Student: The target's chain ends in a phenylalanine. Does our nanobody reach it? The target is UPF0102 protein TR69_WS6001001271 from Candidatus Dojkabacteria, possibly one domain of it.

Target: MGVTSRTKGNRAEHAAAGYLRSRGFEIVGRNYTIRGGEIDIIARDGEQVVFFEVKSSSGAMSAVEMVSERKRAVLIRTCRYWLQKHNASDADWRIDFVGVEMQKGRIERLVHLENAIF

Starting nanobody: QVQLVETGGGLVQPGGSLRLSCTASGFTDDHYYGTWYRQAPGKQRELVAVINVANGVTNYTDSVRGRFTISRDNTKNMVYLQMNSLKPEDTAVYYCNVEGSSSWGQGTQVTVSS

Co-folded model of the target and the binder:
């Protein structure tokens, strides 16, 4: 029996959210979507707004290898849009990366890289 | 807990080179991500380079791509950052880290000026 890619993505994002809460982040949004962009997880770390890009992979594949310049620009624009709409344009903010390495449907390793998407 | 010690910083002229070293102790997992970050005055600490020590895959921020090389020596628990063609905008305190750890070392100062 196979697991769909949407189901695997949901498991990885759920694991990331749980990890982030255990580290003291206050999650304030998930799966924020506008035309042309989306943000997987939005949280606060004290006064700072932190946007998270969550990626999952299987086996030995590196979760960090797939960041592209075009995707980065879109992500940054989407984050700035969120800040504007939530009256937080003056807030300190950053984008973090969370990689979730999965094997046989289980979380093998979770990698959190701060400020990893410029 | 993981302990991180950065060395190799210094003062260098534009166009020069430096090699930074990172010793990670208290870490026993053979599968991890080694990272280098930097923090310039008044700015947030930002990722510079990352290596997956299990498969050797690397990535870099655009501003250093082609000039910096991250590498590792698992027999010595060392991660390195070779910095070539240094520019004044590379001036910062450089930090290594592993797997998104919240523990940071003291860092090593790199200053590039005429």
């Amino acid at each position: 029996m196979g697991v769909t890619s949407r189901t695997k993505g949901n498991r990885a994002e759920h694991a990331a959210a749980g990890y982030l809460r255990s580290r003291g982040f206050e999650i304030v949004g998930r799966n924020y979507t506008i035309r042309g962009g989306e943000i997987d997880i939005i949280a606060r770390d004290g006064e700072q707004v932190v946007f998270f890009e969550v990626k999952s992979s299987s086996g030995a594949m590196s979760a960090v290898e797939m960041v592209s310049e075009r995707k980065r620009a879109v992500l940054i624009r989407t984050c700035r849009y969120w800040l504007q709409k939530h009256n937080a344009s003056d807030a300190d903010w950053r984008i973090d990366f969370v990689g979730v390495e999965m094997q046989k449907g289980r979380i093998e390793r979770l990698v959190h890289l701060e400020n990893a998407i410029f | 807990q993981v302990q991180l010690v950065e060395t190799g910083g210094g003062l260098v002229q534009p166009g020069g080179s430096l090699r930074l070293s990172c010793t990670a102790s208290g870490f026993t997992d053979d599968h991890y991500y080694g990272t280098w970050y930097r923090q310039a005055p008044g700015k947030q600490r930002e990722l510079v380079a990352v290596i997956n020590v299990a498969n050797g895959v690397t990535n870099y921020t655009d501003s250093v791509r082609g000039r910096f090389t991250i590498s590792r020596d698992n027999t010595k628990n060392m991660v390195y950052l070779q910095m070539n063609s240094l520019k004044p905008e590379d001036t910062a305190v450089y930090y290594c880290n592993v797997e998104g750890s919240s523990s940071w070392g003291q860092g090593t100062q790199v200053t590039v000026s005429s």

Tutor: Yes, the binder's framework residues Glu46, Leu47 and Thr61 gather around that target residue, Phe118. The binder's Tyr33 lies against the target's Val64 and Val111 and hydrogen-bonds to its Glu101. Numbering is sequential along each chain, not an antibody scheme. Every structure and outcome here is a computer prediction, untested by experiment.

Student: For the first round, is Asp29→Ser/Asp30→Ser/His31→Asn/Glu99→Ser predicted to let the binder engage the target more strongly?

Tutor: No, less strongly. Asp29 and His31 in CDR1 only graze the target's Arg109, and Glu99 in CDR3 its Val111 and His112. The variant cannot be placed reliably. Losing acidic groups near an arginine may hurt, but no mutation is isolated.

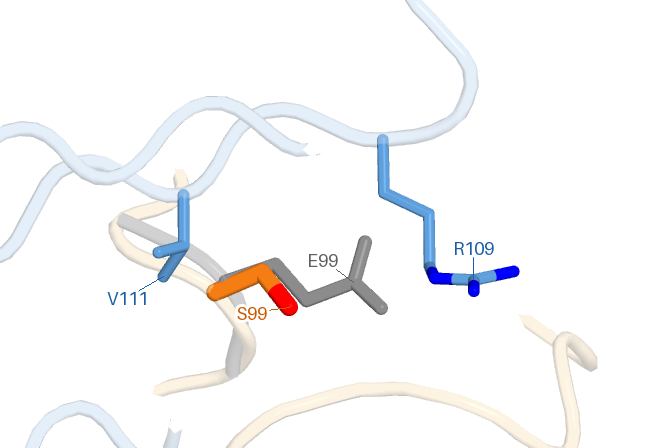
Glu99→Ser near the target's Arg109 and Val111, with the old side chain gray, the new one orange and target residues blue. In every panel, a dashed line is a polar contact in that particular model; the text goes by what most predictions agree on, which may be fewer bonds.

Student: Is Asp29→Gln alone a predicted upgrade?

Tutor: No, more of a sidegrade. The faint contact with the target's Arg109 disappears, while the binder's Gln44 gains a hydrogen bond to the target's Asn115. This particular charge seems dispensable. The starting design remains the current lead.

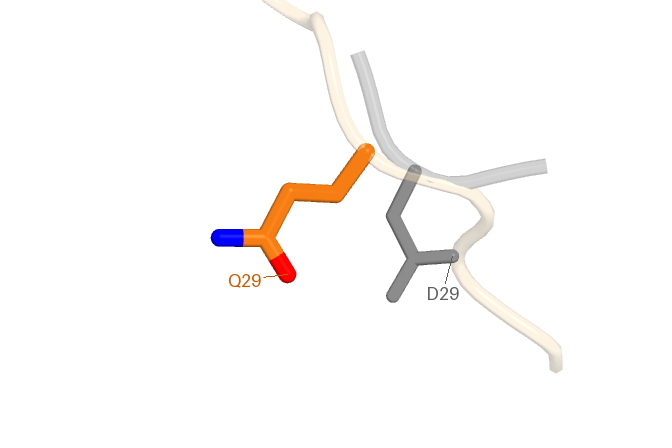
Asp29→Gln, with the old binder laid onto the new pose and no target residue close enough to draw.

Student: Say we engineer Thr35→Asp into the binder. Gain, loss, or no real change in predicted binding?

Tutor: A large loss. Thr35 in CDR1 brushes the target's Leu113, and with aspartate the binder's position becomes uncertain. A carboxylate probably pays heavily for shedding water beside that hydrophobic side chain.

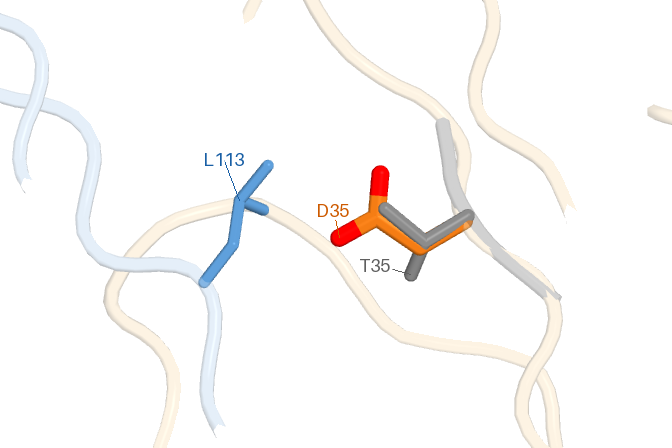
Thr35→Asp beside the target's Leu113, with the variant laid onto the earlier pose.

Student: Should Asp29→Tyr/Val50→Phe/Glu99→Lys strengthen predicted binding?

Tutor: No, it weakens it greatly, leaving no dependable arrangement. Val50 in CDR2 rests against the target's Val64, where a ring might be too bulky. Lysine also reverses the charge at position 99. Either could contribute, as could Tyr29.

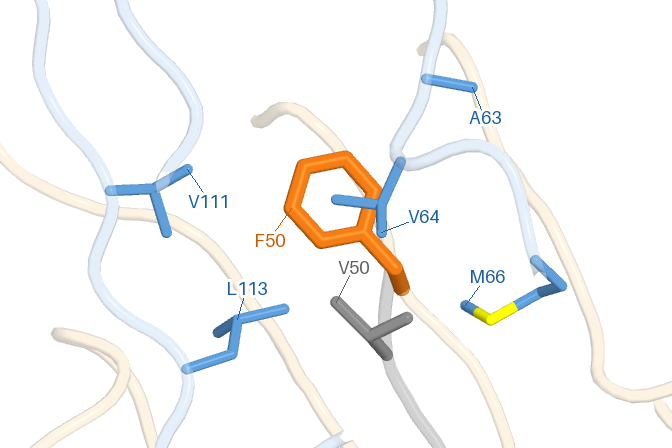
Val50→Phe among the target's Val64, Met66, Val111 and Leu113.

Student: Does His31→Glu/Thr35→Tyr/Glu99→Asn come out as an upgrade?

Tutor: No, a steep predicted downgrade. The original residues touch the target only lightly, yet the variant finds no convincing fit. Tyrosine may crowd the target's Leu113, though its effect cannot be separated from the others.

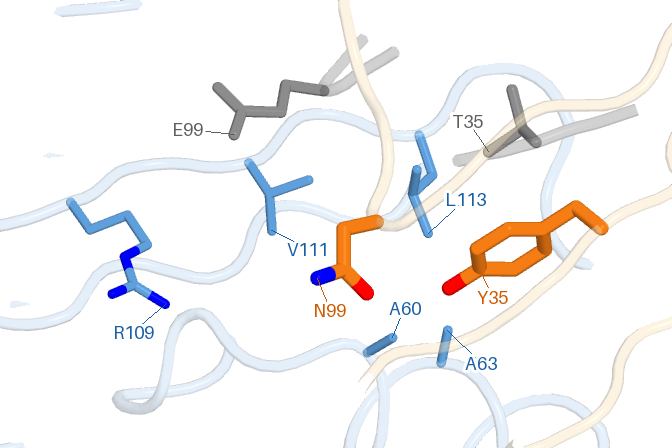
Thr35→Tyr and Glu99→Asn near the target's Arg109, Val111 and Leu113.

Student: What about Asn59→Tyr: gain, loss, or no real change?

Tutor: A large predicted gain. Asn59 in CDR2 hydrogen-bonds to the backbone of the target's Val64, whereas tyrosine lies against that valine. Covering a nonpolar surface with a broad ring is plausibly worth more than a hydrogen bond that water can also supply. This becomes the current lead.

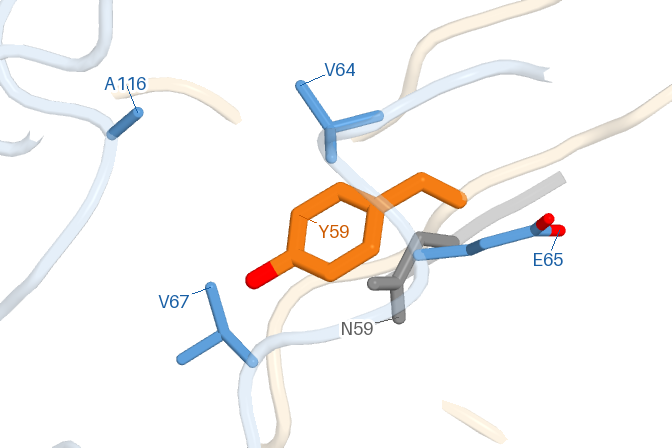
Asn59→Tyr beside the target's Val64, Glu65, Val67 and Ala116.

Student: On that background, is Tyr33→Trp expected to tighten binding?

Tutor: No, to loosen it greatly. In the current lead, Tyr33 of CDR1 hydrogen-bonds to the target's Glu101 and leans on Arg109 and Val111. Tryptophan keeps Val111 but otherwise turns to Met61, Ser62 and Ala63. Those contacts apparently do not repay leaving Glu101 and Arg109.

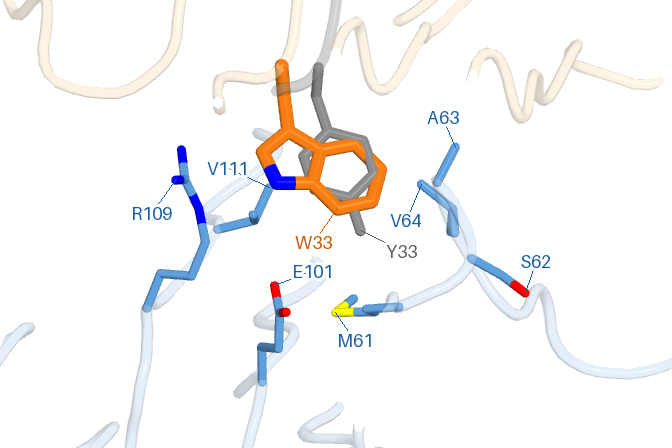
Tyr33→Trp with the target's Met61, Ser62, Ala63, Glu101, Arg109 and Val111.

Student: Is Asp30→Glu/Tyr32→Lys/Tyr33→Phe/Val57→Asn an upgrade?

Tutor: No, a major predicted downgrade. Glu30 gains a backbone hydrogen bond to the target's Arg109, but Lys32 puts a positive charge where a ring lay against that arginine. Phe33 lacks the hydroxyl for the target's Glu101, and Asn57 loses valine's contact with Glu65. The costs may add up.

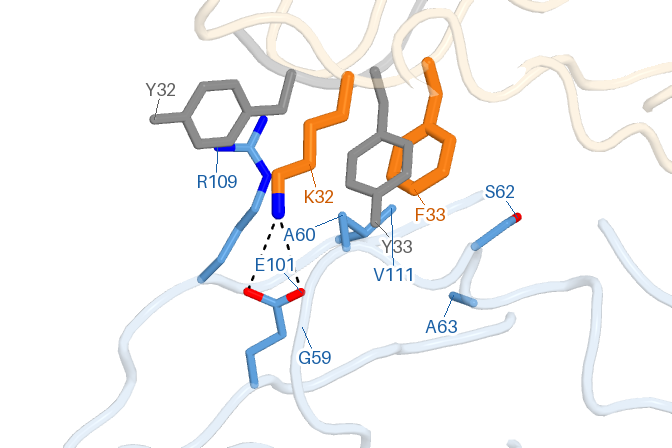
Tyr33→Phe and Tyr32→Lys near the target's Glu101, Arg109 and Val111.

Student: Suppose we introduce Tyr33→Gly/Val57→Pro/Tyr59→Asn. Which way does predicted binding move?

Tutor: Sharply down, with no trustworthy placement. Glycine removes the side chain reaching the target's Glu101, Arg109 and Val111, asparagine undoes the earlier gain at Val64, and proline may distort CDR2.

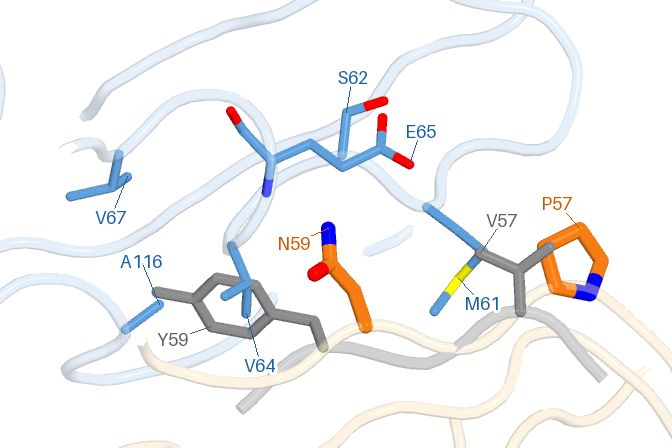
Tyr59→Asn and Val57→Pro near the target's Ser62, Val64 and Glu65.

Student: Would Tyr33→Asn/Asn55→Val/Thr58→Leu give a stronger predicted grip?

Tutor: No, a far weaker one, and the docking is uncertain. Asn55 and Thr58 in CDR2 have no lasting target contacts to lose, so suspicion falls on replacing the ring at 33 with a short amide. That remains an inference.

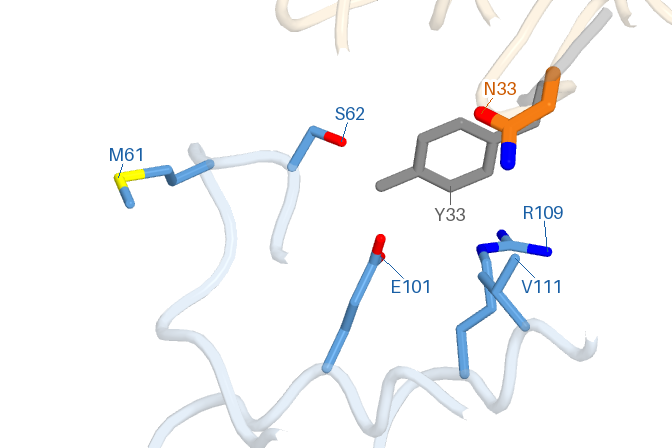
Tyr33→Asn near the target's Glu101, Arg109 and Val111, with the variant laid onto the earlier pose.

Student: Is Asp30→Asn/Tyr32→Phe/Tyr59→Arg/Ser102→Asp predicted to be an upgrade?

Tutor: No, a downgrade. Asp102 in CDR3 forms a salt bridge with the target's Arg23, Phe32 keeps Arg109 and adds Met61, and Arg59 still meets Val64. The contacts don't explain the decline, though flexible, charged arginine may cover valine less well than a ring.

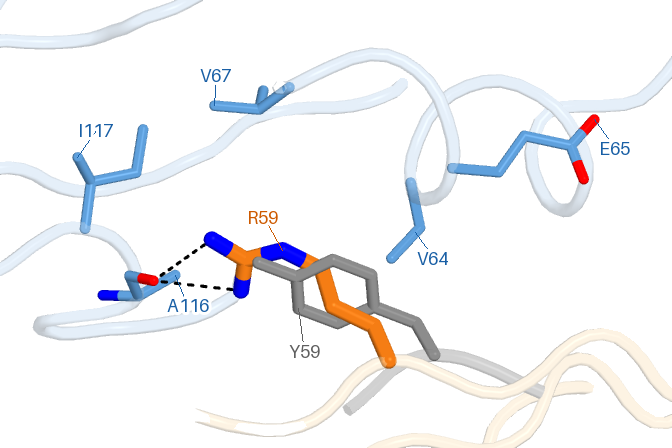
Tyr59→Arg beside the target's Val64, Glu65 and Ala116.

Student: Say we make Tyr32→Arg/Asn55→Arg/Thr58→Ser/Tyr59→Ser. Gain, loss, or no real change?

Tutor: A predicted loss. Arg32 pairs with the target's Glu101 but sits close to the like-charged Arg109. Arg55 reaches the target's Ala60, while Ser59 touches Met66 instead of Val64. Repulsion and the missing ring at 59 may outweigh the additions.

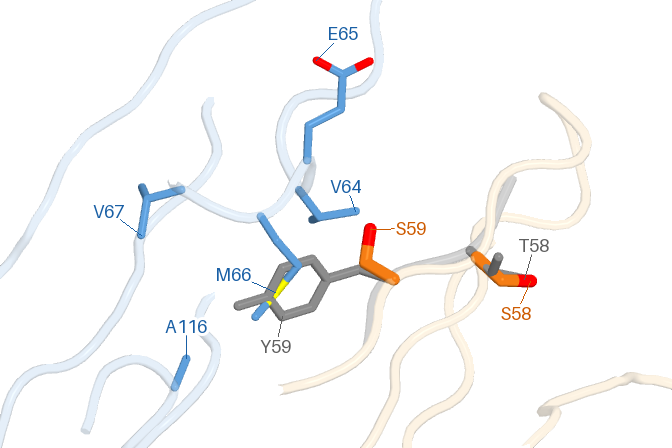
Tyr59→Ser and Thr58→Ser near the target's Val64, Glu65 and Met66.

Student: Will Tyr33→Leu by itself strengthen the modelled interaction?

Tutor: No, it weakens it. Leucine keeps the target's Val111 and, along with the binder's Val50, picks up Met61. It loses Glu101 and Arg109, however, which suggests that hydrophobic contact alone is insufficient here.

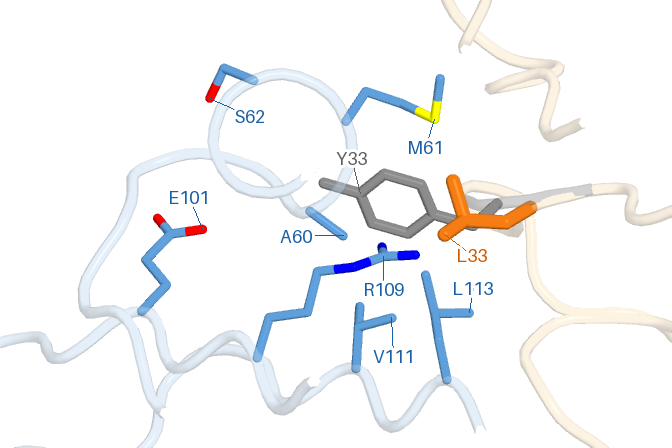
Tyr33→Leu among the target's Met61, Glu101, Arg109 and Val111.

Student: Is Thr58→Lys an upgrade?

Tutor: No, a predicted downgrade. Threonine has no stable target contact, lysine just skims the target's Ala63, and the binder's Tyr59 adds Met66. These contacts offer no explanation.

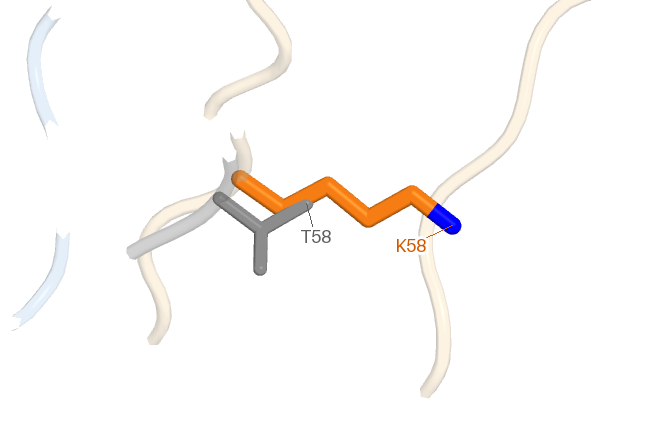
Thr58→Lys, with no target residue close enough to draw.

Student: And Asp30→Ser/Tyr59→Asn/Glu99→His: gain, loss, or neither?

Tutor: A heavy predicted loss. Asn59 still meets the target's Val64, but without a ring. His99 lies against Val111, giving up the salt bridge Glu99 makes with Arg109 in the current lead. The binder's His31 takes over from Tyr32 at that arginine, and framework contacts with the target's Trp93 and Phe118 are lost, suggesting a wider shift.

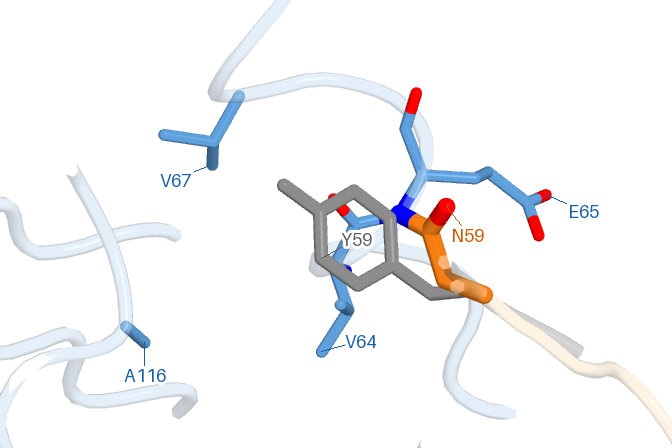
Tyr59→Asn beside the target's Val64, Glu65 and Val67.

Student: Is Tyr32→Thr/Tyr59→Leu/Glu99→Tyr/Ser102→Met expected to hold the target more firmly?

Tutor: No, much less firmly, and no reliable complex emerges. The ring and the acid that meet the target's Arg109 both go, as does the ring on Val64. We cannot judge leucine at 59 separately.

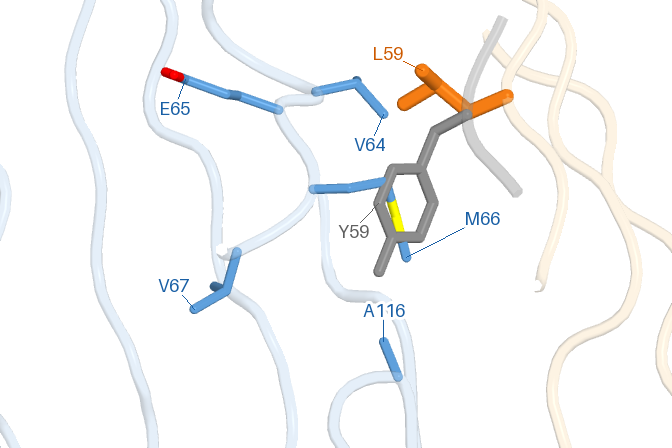
Tyr59→Leu near the target's Val64, Met66 and Ala116.

Student: Does Tyr32→Asn/Tyr33→Ile/Tyr59→Phe count as an upgrade?

Tutor: No, a predicted downgrade. Phe59 preserves contact with the target's Val64, but Asn32 scarcely reaches Arg109, and Ile33 loses both Arg109 and Glu101. Ile33 and several CDR2 residues settle against the target's Met61, apparently without compensating. The Asn59→Tyr design is still the current lead.

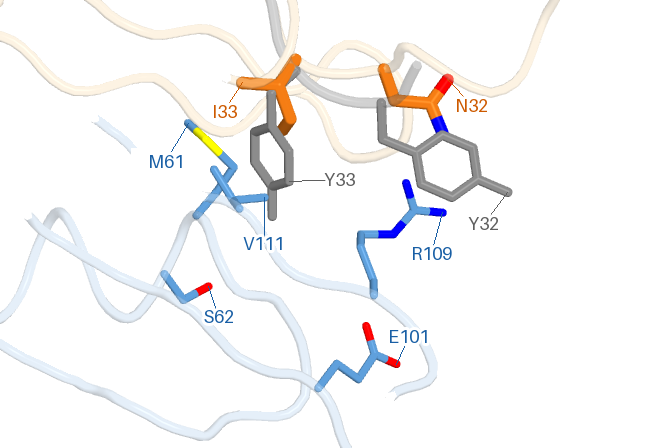
Tyr33→Ile and Tyr32→Asn near the target's Met61, Glu101, Arg109 and Val111.

Student: Say we engineer in Tyr33→Trp/Asn52→Asp/Gly100→Pro. What happens to predicted binding?

Tutor: A gain, giving a new current lead. Trp33 again loses the hydrogen bond to the target's Glu101, but now lies against Val64, Arg109 and Val111. In CDR2, where Asn52 had no consistent contact, Asp52 forms a salt bridge with Arg109 and a hydrogen bond to Ser62, despite the nearby negative Glu101. Pro100 makes no lasting contact but may stiffen CDR3. Since tryptophan alone fares badly, one or both companions seem to change what suits position 33.

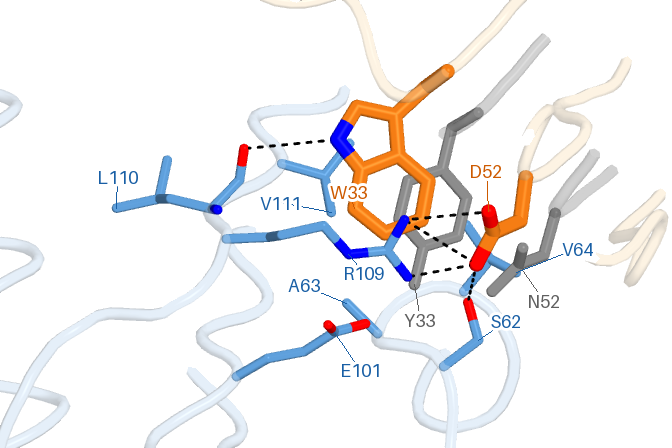
Tyr33→Trp and Asn52→Asp with the target's Ser62, Val64, Glu101, Arg109 and Val111.

Student: From there, does Asp30→Ala/His31→Thr/Gly34→Met/Glu99→Ala make predicted binding stronger?

Tutor: Yes, stronger, and it is carried forward. The three CDR1 positions have no persistent target contact before or after. Glu99 rests on the target's Val111, whereas alanine lightly touches Val111, His112 and Leu113. The binder's Pro100 now meets the target's Tyr19 and His112, and Tyr59 regains Val64, while Val57 leaves Ser62. The loops may be settling differently, but no single mutation earns the credit.

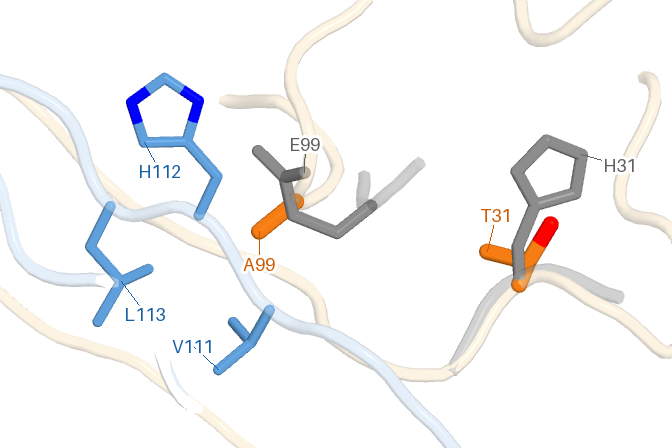
Glu99→Ala and His31→Thr, with the target's Val111, His112 and Leu113.

Student: Which design is best overall?

Tutor: That last one, predicted to bind far better than the start, with a confidently modelled interface.

Final nanobody: QVQLVETGGGLVQPGGSLRLSCTASGFTDATYWMTWYRQAPGKQRELVAVIDVANGVTYYTDSVRGRFTISRDNTKNMVYLQMNSLKPEDTAVYYCNVAPSSSWGQGTQVTVSS

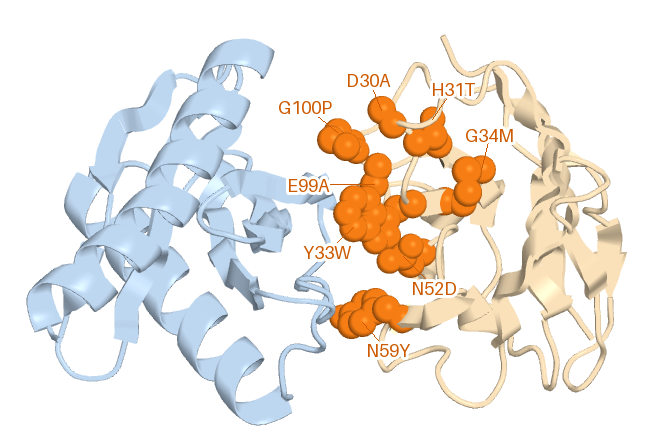
The final complex, with the target pale blue, the binder pale orange and side chains that differ from the start as orange spheres.

Student: So what does this target want from a binder?

Tutor: The predictions favor nonpolar cover for its Val64, Met66, Val111 and Leu113, supplied by the binder's Trp33, Val50 and Tyr59. Tyrosine at 59 is the clearest single improvement. Position 33 does best with an aromatic that also reaches the target's Arg109: tyrosine, or tryptophan when accompanied by Asp52 and Pro100. That arginine seems to suit a ring at binder position 32 and a nearby acid, finally Asp52.

The best design keeps its framework contacts: Tyr37, Arg45 and Leu47 along the target's Glu114 to Ala116, Glu46 and Thr61 on Phe118, Gln44 bonded to Gln48 and Trp93, and Asp62 paired with Arg72. In CDR3, Pro100 meets the target's Tyr19 and His112, and Ser101 bonds to Arg23 and Glu114.

The predictions argue against aspartate at binder position 35, lysine at 58, and leucine or an unaccompanied tryptophan at 33. Less certainly, because these come in combinations, they disfavor positive charge at 32, small residues at 33 or 59, and bulky rings at 35 or 50.